The target was a bacterial protein containing the N-terminal domain of the PadR family of transcription regulators. Its site was a mostly helical surface, where greasy side chains, including a methionine and a tryptophan, lay among charged and polar ones.

The target sequence: MKETRIGEFEEVILIITGILGEQAYAYRIAEEFEAQTGRAVSIGATHSTLTRLEDKGFLDSKMGKATAERGGRRKRIYTITASGKRVLQNSLDFKMSLWKQYPKLVVR

The starting binder, a nanobody of 119 residues: QVQLQESGGGLVQAGGSLRLSCAASGSISLILFMGWYRQAPGKEREFVAAINILGRTGYRDSVKGRFTISRDNAKNTVYLQMNSLKPEDTAVYYCAALVYSGGGFRPYWGQGTQVTVSS

Structure prediction before any mutation:
């Protein structure tokens, strides 16, 4: 049986990457992560996580175009793969299945 | 901190329709899914419908085909369109959300809105 698990931080990074679409480069992902979660994350930790997700086949990346207006620096753009969408959906479905039972836990 | 505010409840005749809204506001947060639960007097709170951040939906069997959940991502708002209402749908309807905040996943609940379906 193939184990295709992702960690909590990996899951959130994968979600943020999907939300950002064509703007999903490491700095922007880290910025959006903080904006969406209230938790600061370093560029280094973000890049390490993106690399792990790419190694697992959940992201692809390619170099984006340089823009003269922003100093000509090229950015690596990440996109979520079919496998990445599937693993994310499975994780959210599992959380929802547990969530459906949650009211029973608060009513004793 | 996330606040959930329901609206759209009320009194309606059997066979009628209502649309509930739930707006999420407050502090910075990533909302993984939002949904609706309901509780009739003397009964346990029960799941009704939910929609996750990817647009996938789930329904309680007894409302499938009659209720439709949808989401406006730009407004962090979820809607529950309730058609062909029956007296047994009478309950307080609670909005709920699962949020990633402060390094973890946390549940949030609204105050509830009364839906009363008369025969």
């Amino acid at each position: 049986m193939k184990e295709t698990r992702i960690g909590e931080f990996e899951e959130v990074i994968l979600i943020i990457t999907g939300i950002l679409g064509e703007q999903a480069y490491a700095y922007r992902i880290a910025e959006e992560f903080e904006a969406q979660t209230g938790r600061a994350v370093s560029i280094g930790a973000t890049h390490s996580t993106l690399t792990r997700l790419e190694d697992k086949g959940f992201l692809d990346s390619k170099m984006g175009k340089a823009t003269a207006e922003r100093g000509g620096r090229r950015k690596r753009i990440y996109t979520i793969t079919a496998s990445g969408k599937r693993v994310l959906q499975n994780s959210l479905d599992f959380k929802m299945s547990l969530w459906k039972q949650y009211p029973k836990l608060v009513v004793r | 901190q996330v606040q959930l505010q329901e609206s759209g409840g009320g009194l309606v005749q059997a066979g009628g329709s209502l649309r509930l809204s739930c707006a999420a506001s407050g502090s910075i947060s990533l909302i993984l899914f939002m949904g609706w639960y309901r509780q009739a007097p003397g009964k346990e709170r029960e799941f009704v419908a939910a929609i996750n951040i990817l647009g996938r939906t789930g329904y309680r069997d007894s409302v499938k085909g009659r209720f439709t959940i949808s989401r406006d991502n730009a407004k962090n708002t979820v809607y529950l369109q309730m058609n062909s209402l029956k007296p047994e749908d009478t309950a307080v309807y609670y909005c709920a959300a699962l949020v990633y905040s402060g390094g973890g996943f946390r549940p949030y609940w609204g105050q509830g809105t009364q839906v009363t379906v008369s025969s």

All structures and binding outcomes described here were computed, and none was measured. Residues are numbered sequentially along each chain, without an antibody numbering scheme. A script chose the mutations in pairs and made each pair in the working design, meaning the best design up to that point.

With Phe33 to Leu in the binder's CDR1 loop and Tyr59 to Asp in CDR2, the predicted effect on binding was favorable. The smaller leucine lay against target Lys95, Met96 and Trp99 just as phenylalanine had, suggesting that this patch did not require an aromatic ring. Tyr59 had lacked a steady partner, while Asp59 grazed target Lys100, perhaps helped by their opposite charges. Both mutations were kept.

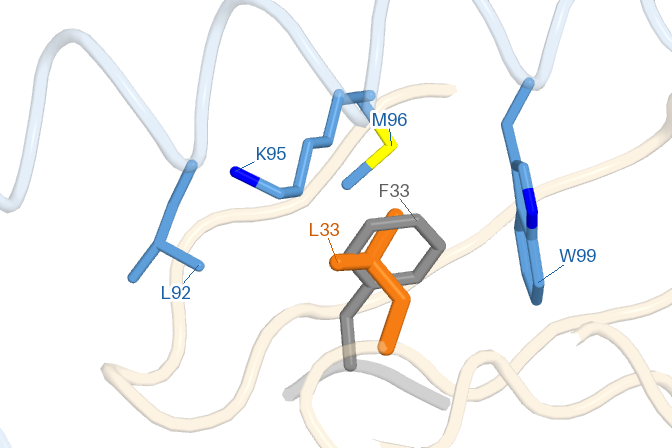
Phe33 to Leu, with the old side chain in gray, the new one in orange, and target Leu92, Lys95, Met96 and Trp99 in blue. Only one of the repeated predictions is pictured each time, with dashes for its possible hydrogen bonds; a bond that most other predictions lack is treated as absent in the text.

Adding Ser29 to Lys in CDR1 and Thr57 to Met in CDR2 left the modelled grip about the same. Lys29 formed a hydrogen bond with target Gln36, but between backbones, which needs no particular side chain. Met57 only brushed target Met96, as threonine had. Neither was adopted.

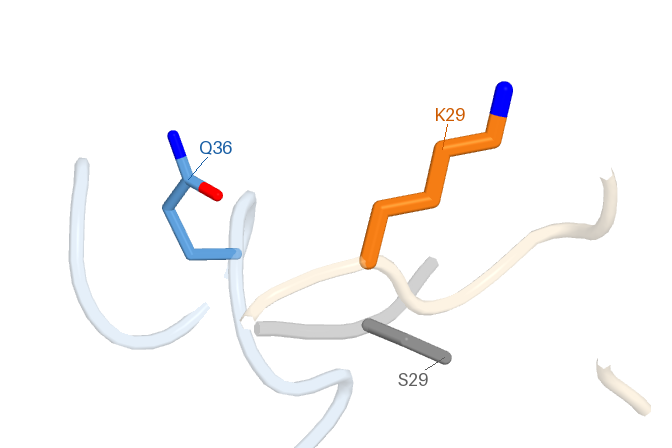
Ser29 to Lys beside target Gln36.

The variant carrying Gly35 to Arg in CDR1 and Ala96 to Val in CDR3 was predicted to be a severely impaired binder. Both original residues were tiny and sat by target Trp99, with the alanine resting against it. Larger side chains may have left no room for that ring, but the variant could not be placed reliably on the target, so this remained a guess. It was discarded.

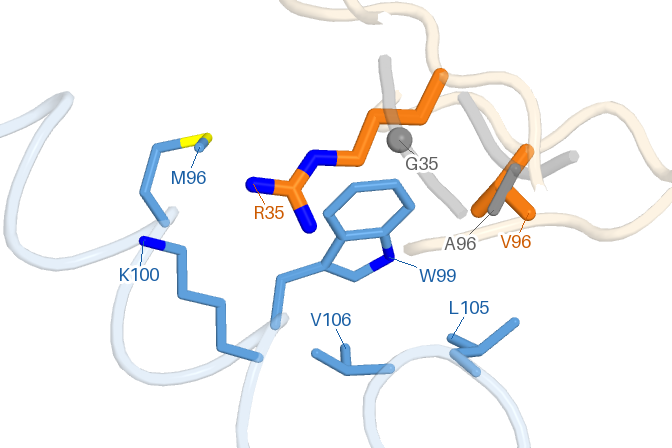
Gly35 to Arg and Ala96 to Val, with target Met96, Trp99, Lys100 and Val106.

Asn52 to Ser in CDR2, together with Gly102 to Arg in CDR3, gave a better predicted binder than the working design. Serine preserved the contact with target Leu92. Where glycine had made no steady contact, arginine reached target Gly38 and Arg39 and hydrogen-bonded to the Gly38 backbone. That added reach may have helped, though its effect could not be separated from the serine's. Both went forward.

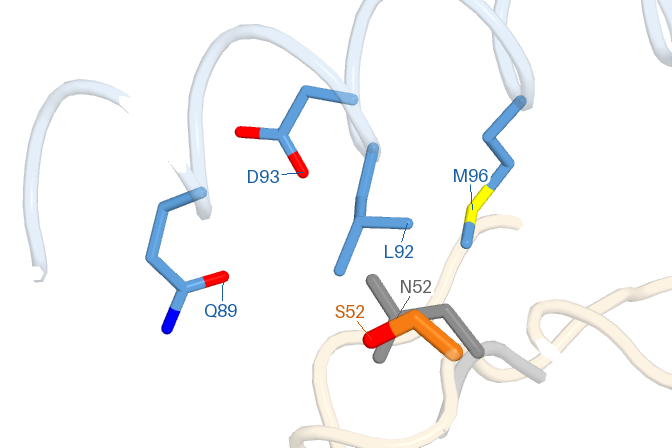
Asn52 to Ser among target Gln89, Leu92, Asp93 and Met96.

Leu30 to Thr in CDR1 with Arg56 to Lys in CDR2 marked a large regression in computed binding. Leu30 had nestled against target Ile15 and Gln36, whereas the shorter, more polar threonine retained only a hydrogen bond to Gln36. Lys56 lost arginine's contact with target Gln89 but kept the salt bridge to Asp93, making the missing leucine the likelier cause. The pair was dropped.

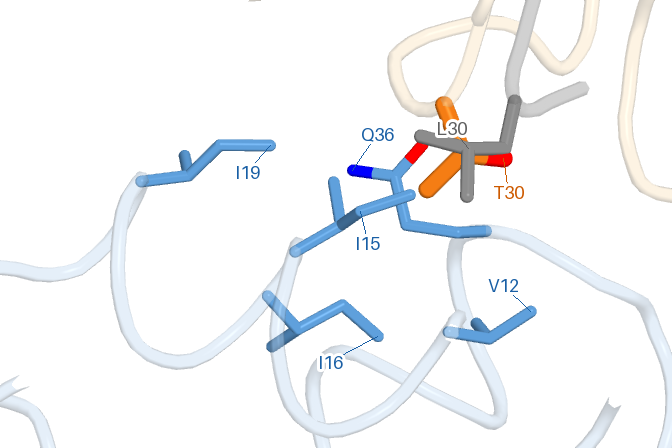
Leu30 to Thr, with target Val12, Ile15, Ile16, Ile19 and Gln36.

The variant with Leu54 to Asn in CDR2 and Tyr100 to Val in CDR3 was expected to bind far more weakly. Tyr100 had spanned target Glu8, Val12, Phe33 and Thr37 while hydrogen-bonding to Glu8 and Arg39. Valine, with neither ring nor hydroxyl, reached only Thr37. The polar Asn54 also gave up leucine's snug fit against target Leu88 and Leu92. Either loss could have been costly, and neither mutation was kept.

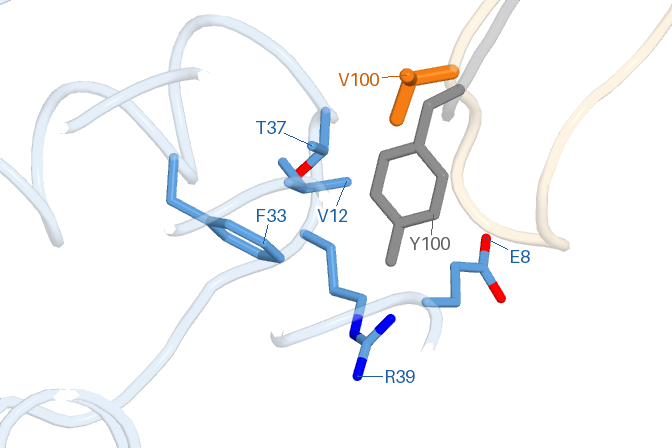
Tyr100 to Val, with target Glu8, Val12, Phe33, Thr37 and Arg39.

For Ile53 to Val in CDR2 and Leu98 to Ile in CDR3, the computed verdict was strongly unfavorable. Ile98 stayed on target Trp99 but lost Lys95, while Val53 settled against target Ile15. Farther away, binder framework residues Tyr37 and Arg45 lost contacts near the target's C-terminus. Isoleucine branches closer to the backbone than leucine and may have shifted the fit, but other contacts were gained, and the size of the drop was not well explained. The working design stood.

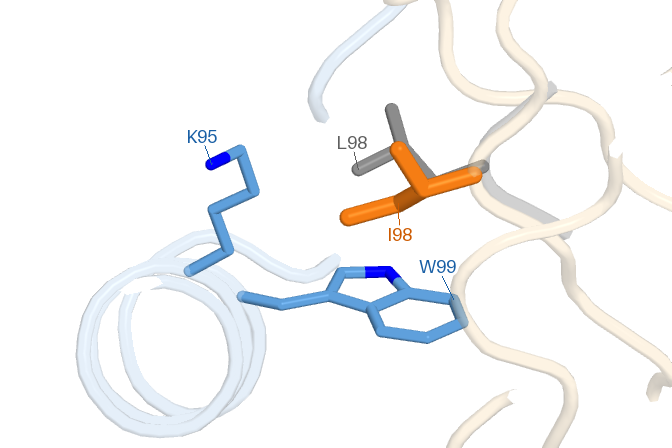
Leu98 to Ile beside target Lys95 and Trp99.

Introducing Ser29 to Gly in CDR1 and Gly58 to Ala in CDR2 improved the predicted grip. Alanine's added methyl group let it rest on target Met96, which binder Ser52 now also contacted. Gly29 lost the backbone hydrogen bond to target Gln36, so a closer fit around the methionine seemed the more plausible source of the gain. This became the working design.

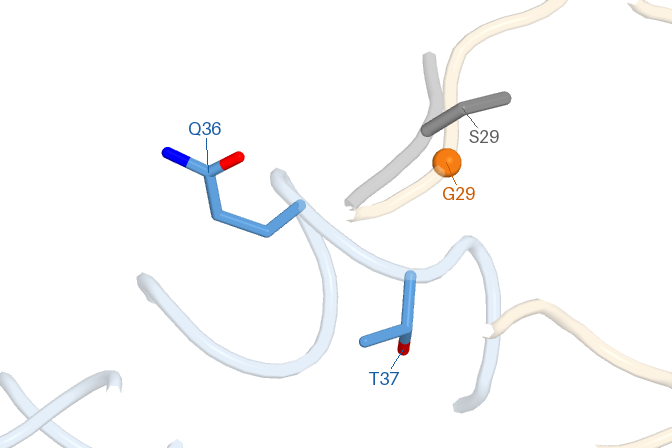
Ser29 to Gly next to target Gln36 and Thr37.

The Gly29 to Tyr and Arg56 to Asn variant came out as a roughly equivalent binder in the predictions. Even a large ring at position 29 only skimmed target Gln36 and Thr37. Asn56 replaced the salt bridge to target Asp93 with a hydrogen bond, hinting that a neutral polar partner could suffice there. Neither was carried forward.

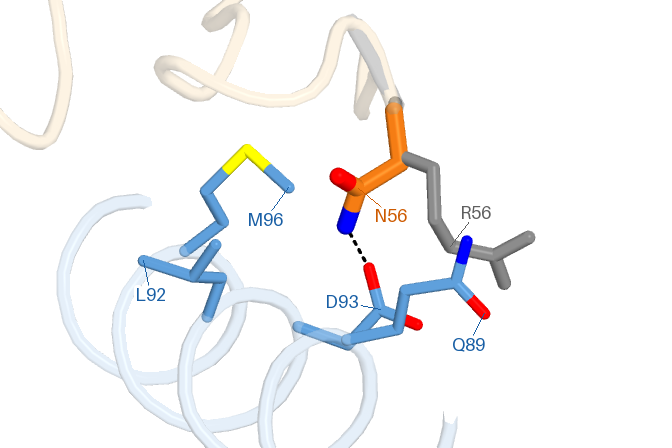
Arg56 to Asn, with target Gln89, Leu92, Asp93 and Met96.

Leu32 to Tyr in CDR1, paired with Arg102 to Leu in CDR3, made a worse predicted binder than the working design. Tyrosine kept leucine's contacts with target Ile15 and Leu92, adding Lys95 and a hydrogen bond to Glu11, and Leu102 still touched target Arg39. However, the binder's framework lost contacts with target Trp99 and Val107. Fitting the larger ring may have cost more elsewhere than it gained locally. The variant was set aside.

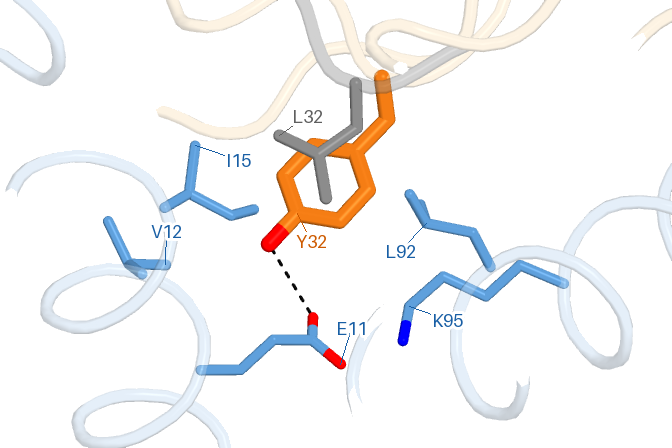
Leu32 to Tyr among target Glu11, Val12, Ile15, Leu92 and Lys95.

Ser101 to Tyr and Gly104 to Lys, both in CDR3, brought no real change in computed binding. Tyrosine leaned on target Thr37 and Gly38, while lysine found no lasting partner. Binder Leu32, Leu98 and Tyr100 each lost some contact, possibly cancelling the gain. The working design stayed as it was.

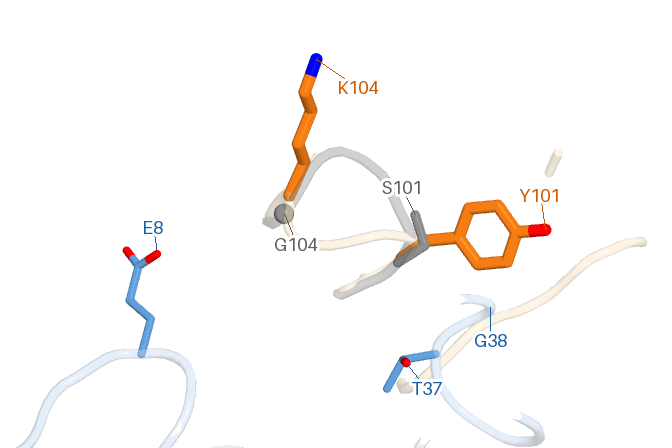
Ser101 to Tyr and Gly104 to Lys, with target Glu8, Thr37 and Gly38.

With Leu30 to Met and Ser52 to Gly, the nanobody was expected to bind more weakly. The long, flexible methionine preserved leucine's contacts and also reached target Val12 and Ile16. Glycine, lacking a side chain, surrendered serine's fit against target Leu92 and Met96. That loss in CDR2 was the more visible explanation, though methionine could not be cleared. Both were rejected.

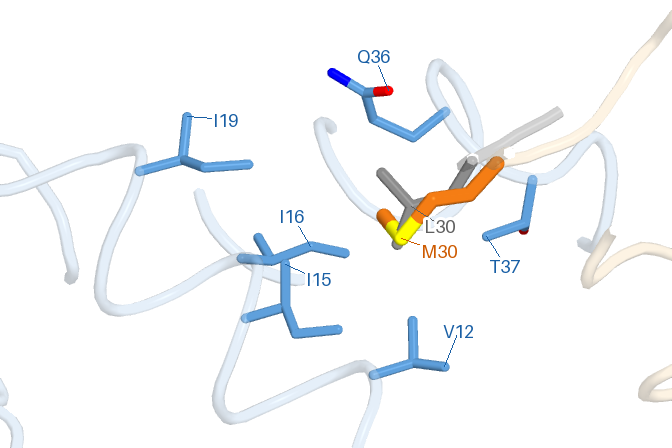
Leu30 to Met, with target Val12, Ile15, Ile16 and Gln36.

For Arg102 to Glu and Phe105 to Tyr in CDR3, the predicted verdict was neutral. Tyr105 held the ring's place against target Glu8 and Lys95 and added a hydrogen bond to Glu11. Glu102 made only glancing contact with target Arg39, despite their complementary charges. A gain and a loss may have balanced, or neither mattered much. The pair was not retained.

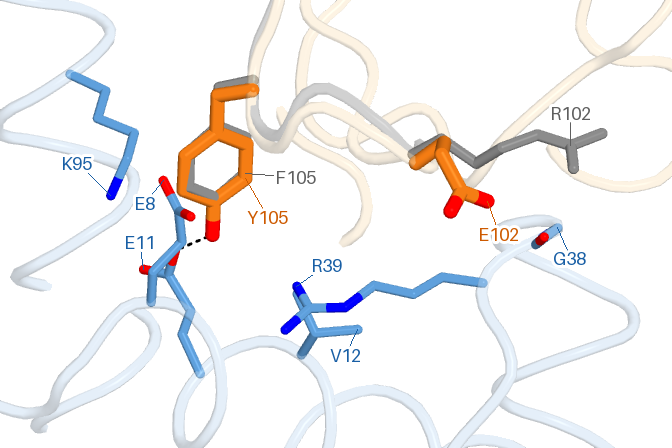
Phe105 to Tyr and Arg102 to Glu, with target Glu8, Glu11, Arg39 and Lys95.

Putting Leu32 to Trp and Phe105 to His into the working design loosened its modelled grip. Tryptophan spread beyond leucine's footprint onto target Glu11, Val12 and Leu88. Histidine hydrogen-bonded to target Glu8 but let go of Lys95, and binder Tyr100 lost target Phe33. As with tyrosine, a big ring at position 32 may have disturbed the surrounding fit, although the smaller, more polar His105 could also have been responsible. Neither was kept.

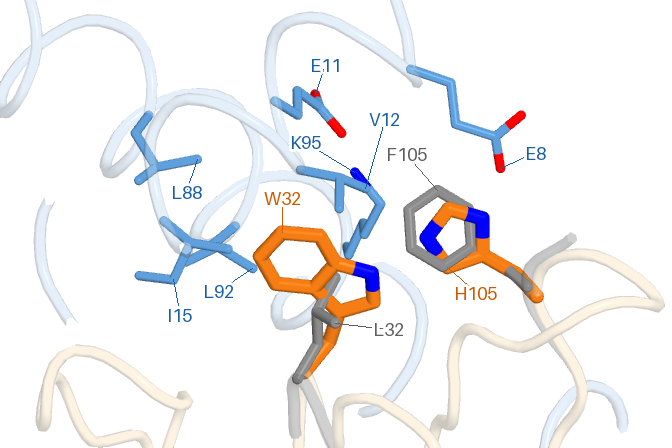
Leu32 to Trp and Phe105 to His, with target Glu8, Glu11, Ile15, Leu92 and Lys95.

The variant combining Ile53 to Leu in CDR2 with Ala97 to Phe in CDR3 was computed to be a comparable binder. Leucine covered target Ile15 as isoleucine had, and Phe97, for all its bulk, remained at the fringe of target Trp99. Some framework contacts with target Val107 disappeared without an evident penalty. The working design was unchanged.

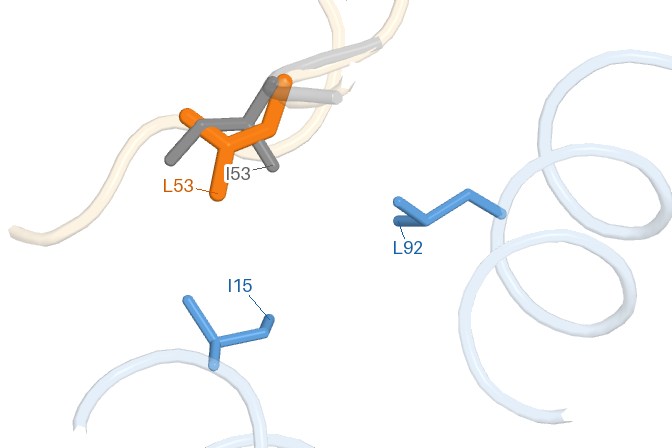
Ile53 to Leu beside target Ile15 and Leu92.

Tyr100 to Asp with Arg102 to Asn produced a far worse predicted binder. Aspartate formed a salt bridge with target Arg39, but it abandoned Val12, Phe33 and Thr37 and put a negative charge beside the target's acidic Glu8. Asn102 scarcely reached Arg39. Together with the earlier valine variant, this suggested that the broad tyrosine ring in CDR3 was hard to replace. Both mutations were discarded.

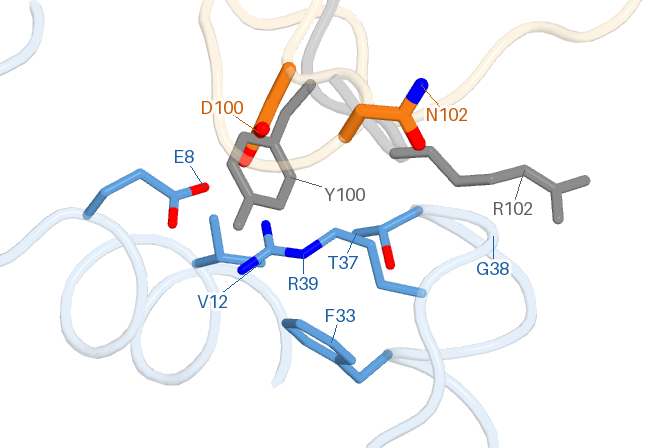
Tyr100 to Asp and Arg102 to Asn, with target Glu8, Val12, Phe33, Thr37 and Arg39.

A variant with Leu54 to Ile and Phe105 to Tyr was expected to bind about as tightly as the working design. Isoleucine kept a hydrophobic side chain on target Leu92 while trading Leu88 for Gln89. Tyr105 again hydrogen-bonded to target Glu11, and again its variant showed no net benefit. Neither mutation was taken up.

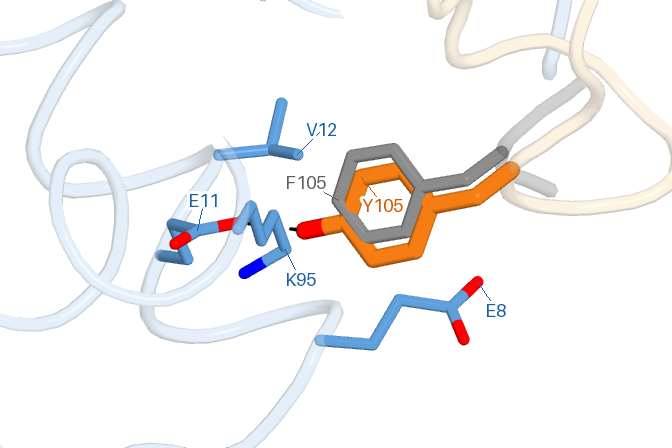
Phe105 to Tyr, with target Glu8, Glu11, Val12 and Lys95.

The best design overall carried Ser29 to Gly, Phe33 to Leu, Asn52 to Ser, Gly58 to Ala, Tyr59 to Asp and Gly102 to Arg. It was predicted to bind far better than the starting nanobody, and its interface was modelled with confidence.

Its sequence: QVQLQESGGGLVQAGGSLRLSCAASGSIGLILLMGWYRQAPGKEREFVAAISILGRTADRDSVKGRFTISRDNAKNTVYLQMNSLKPEDTAVYYCAALVYSRGGFRPYWGQGTQVTVSS

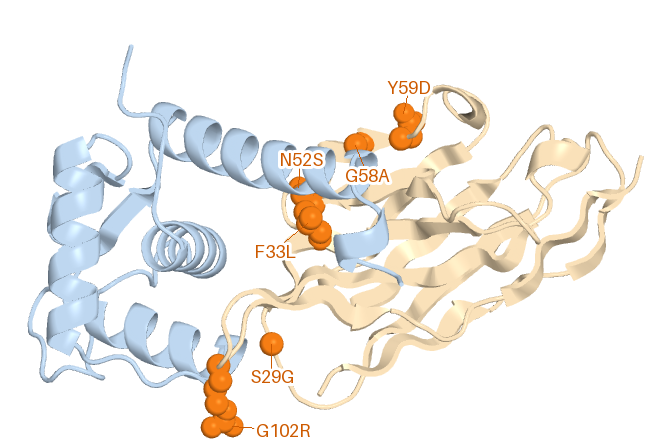
The whole final complex, with the target in pale blue, the binder in pale orange and the side chains that differ from the start as orange spheres.

Because the mutations came in pairs, the lessons for single positions remained inferences. The predictions favored a binder that covered the target's greasy helices with medium-sized aliphatic side chains: Leu30 and Leu32 on target Ile15, leucine or isoleucine at 54 on target Leu92, and Leu33 and Leu98 on target Lys95 and Trp99. Small residues suited the close approaches, with binder Ser52 and Ala58 at target Met96, and binder Gly35 and Ala96 by target Trp99.

In CDR3, the predictions favored Tyr100 stretching from target Glu8 to Arg39, along with phenylalanine or tyrosine at 105. The best design also offered target Asp93 a polar partner at 56, and held the target's C-terminal stretch through framework residues including Tyr37, Arg45, Phe47 and Trp109. Binder positions 29, 57, 97, 101 and 104 appeared tolerant, and 102 did not seem to require a positive charge.

The predictions went against variants with added bulk at 35 and 96, large rings at 32, short polar residues at 30 or 54, or no ring at 100. Even the conservative pairing of Val53 with Ile98 fared badly. Extra contacts or a new hydrogen bond were no guarantee of better predicted binding, particularly when the existing hydrophobic fit suffered.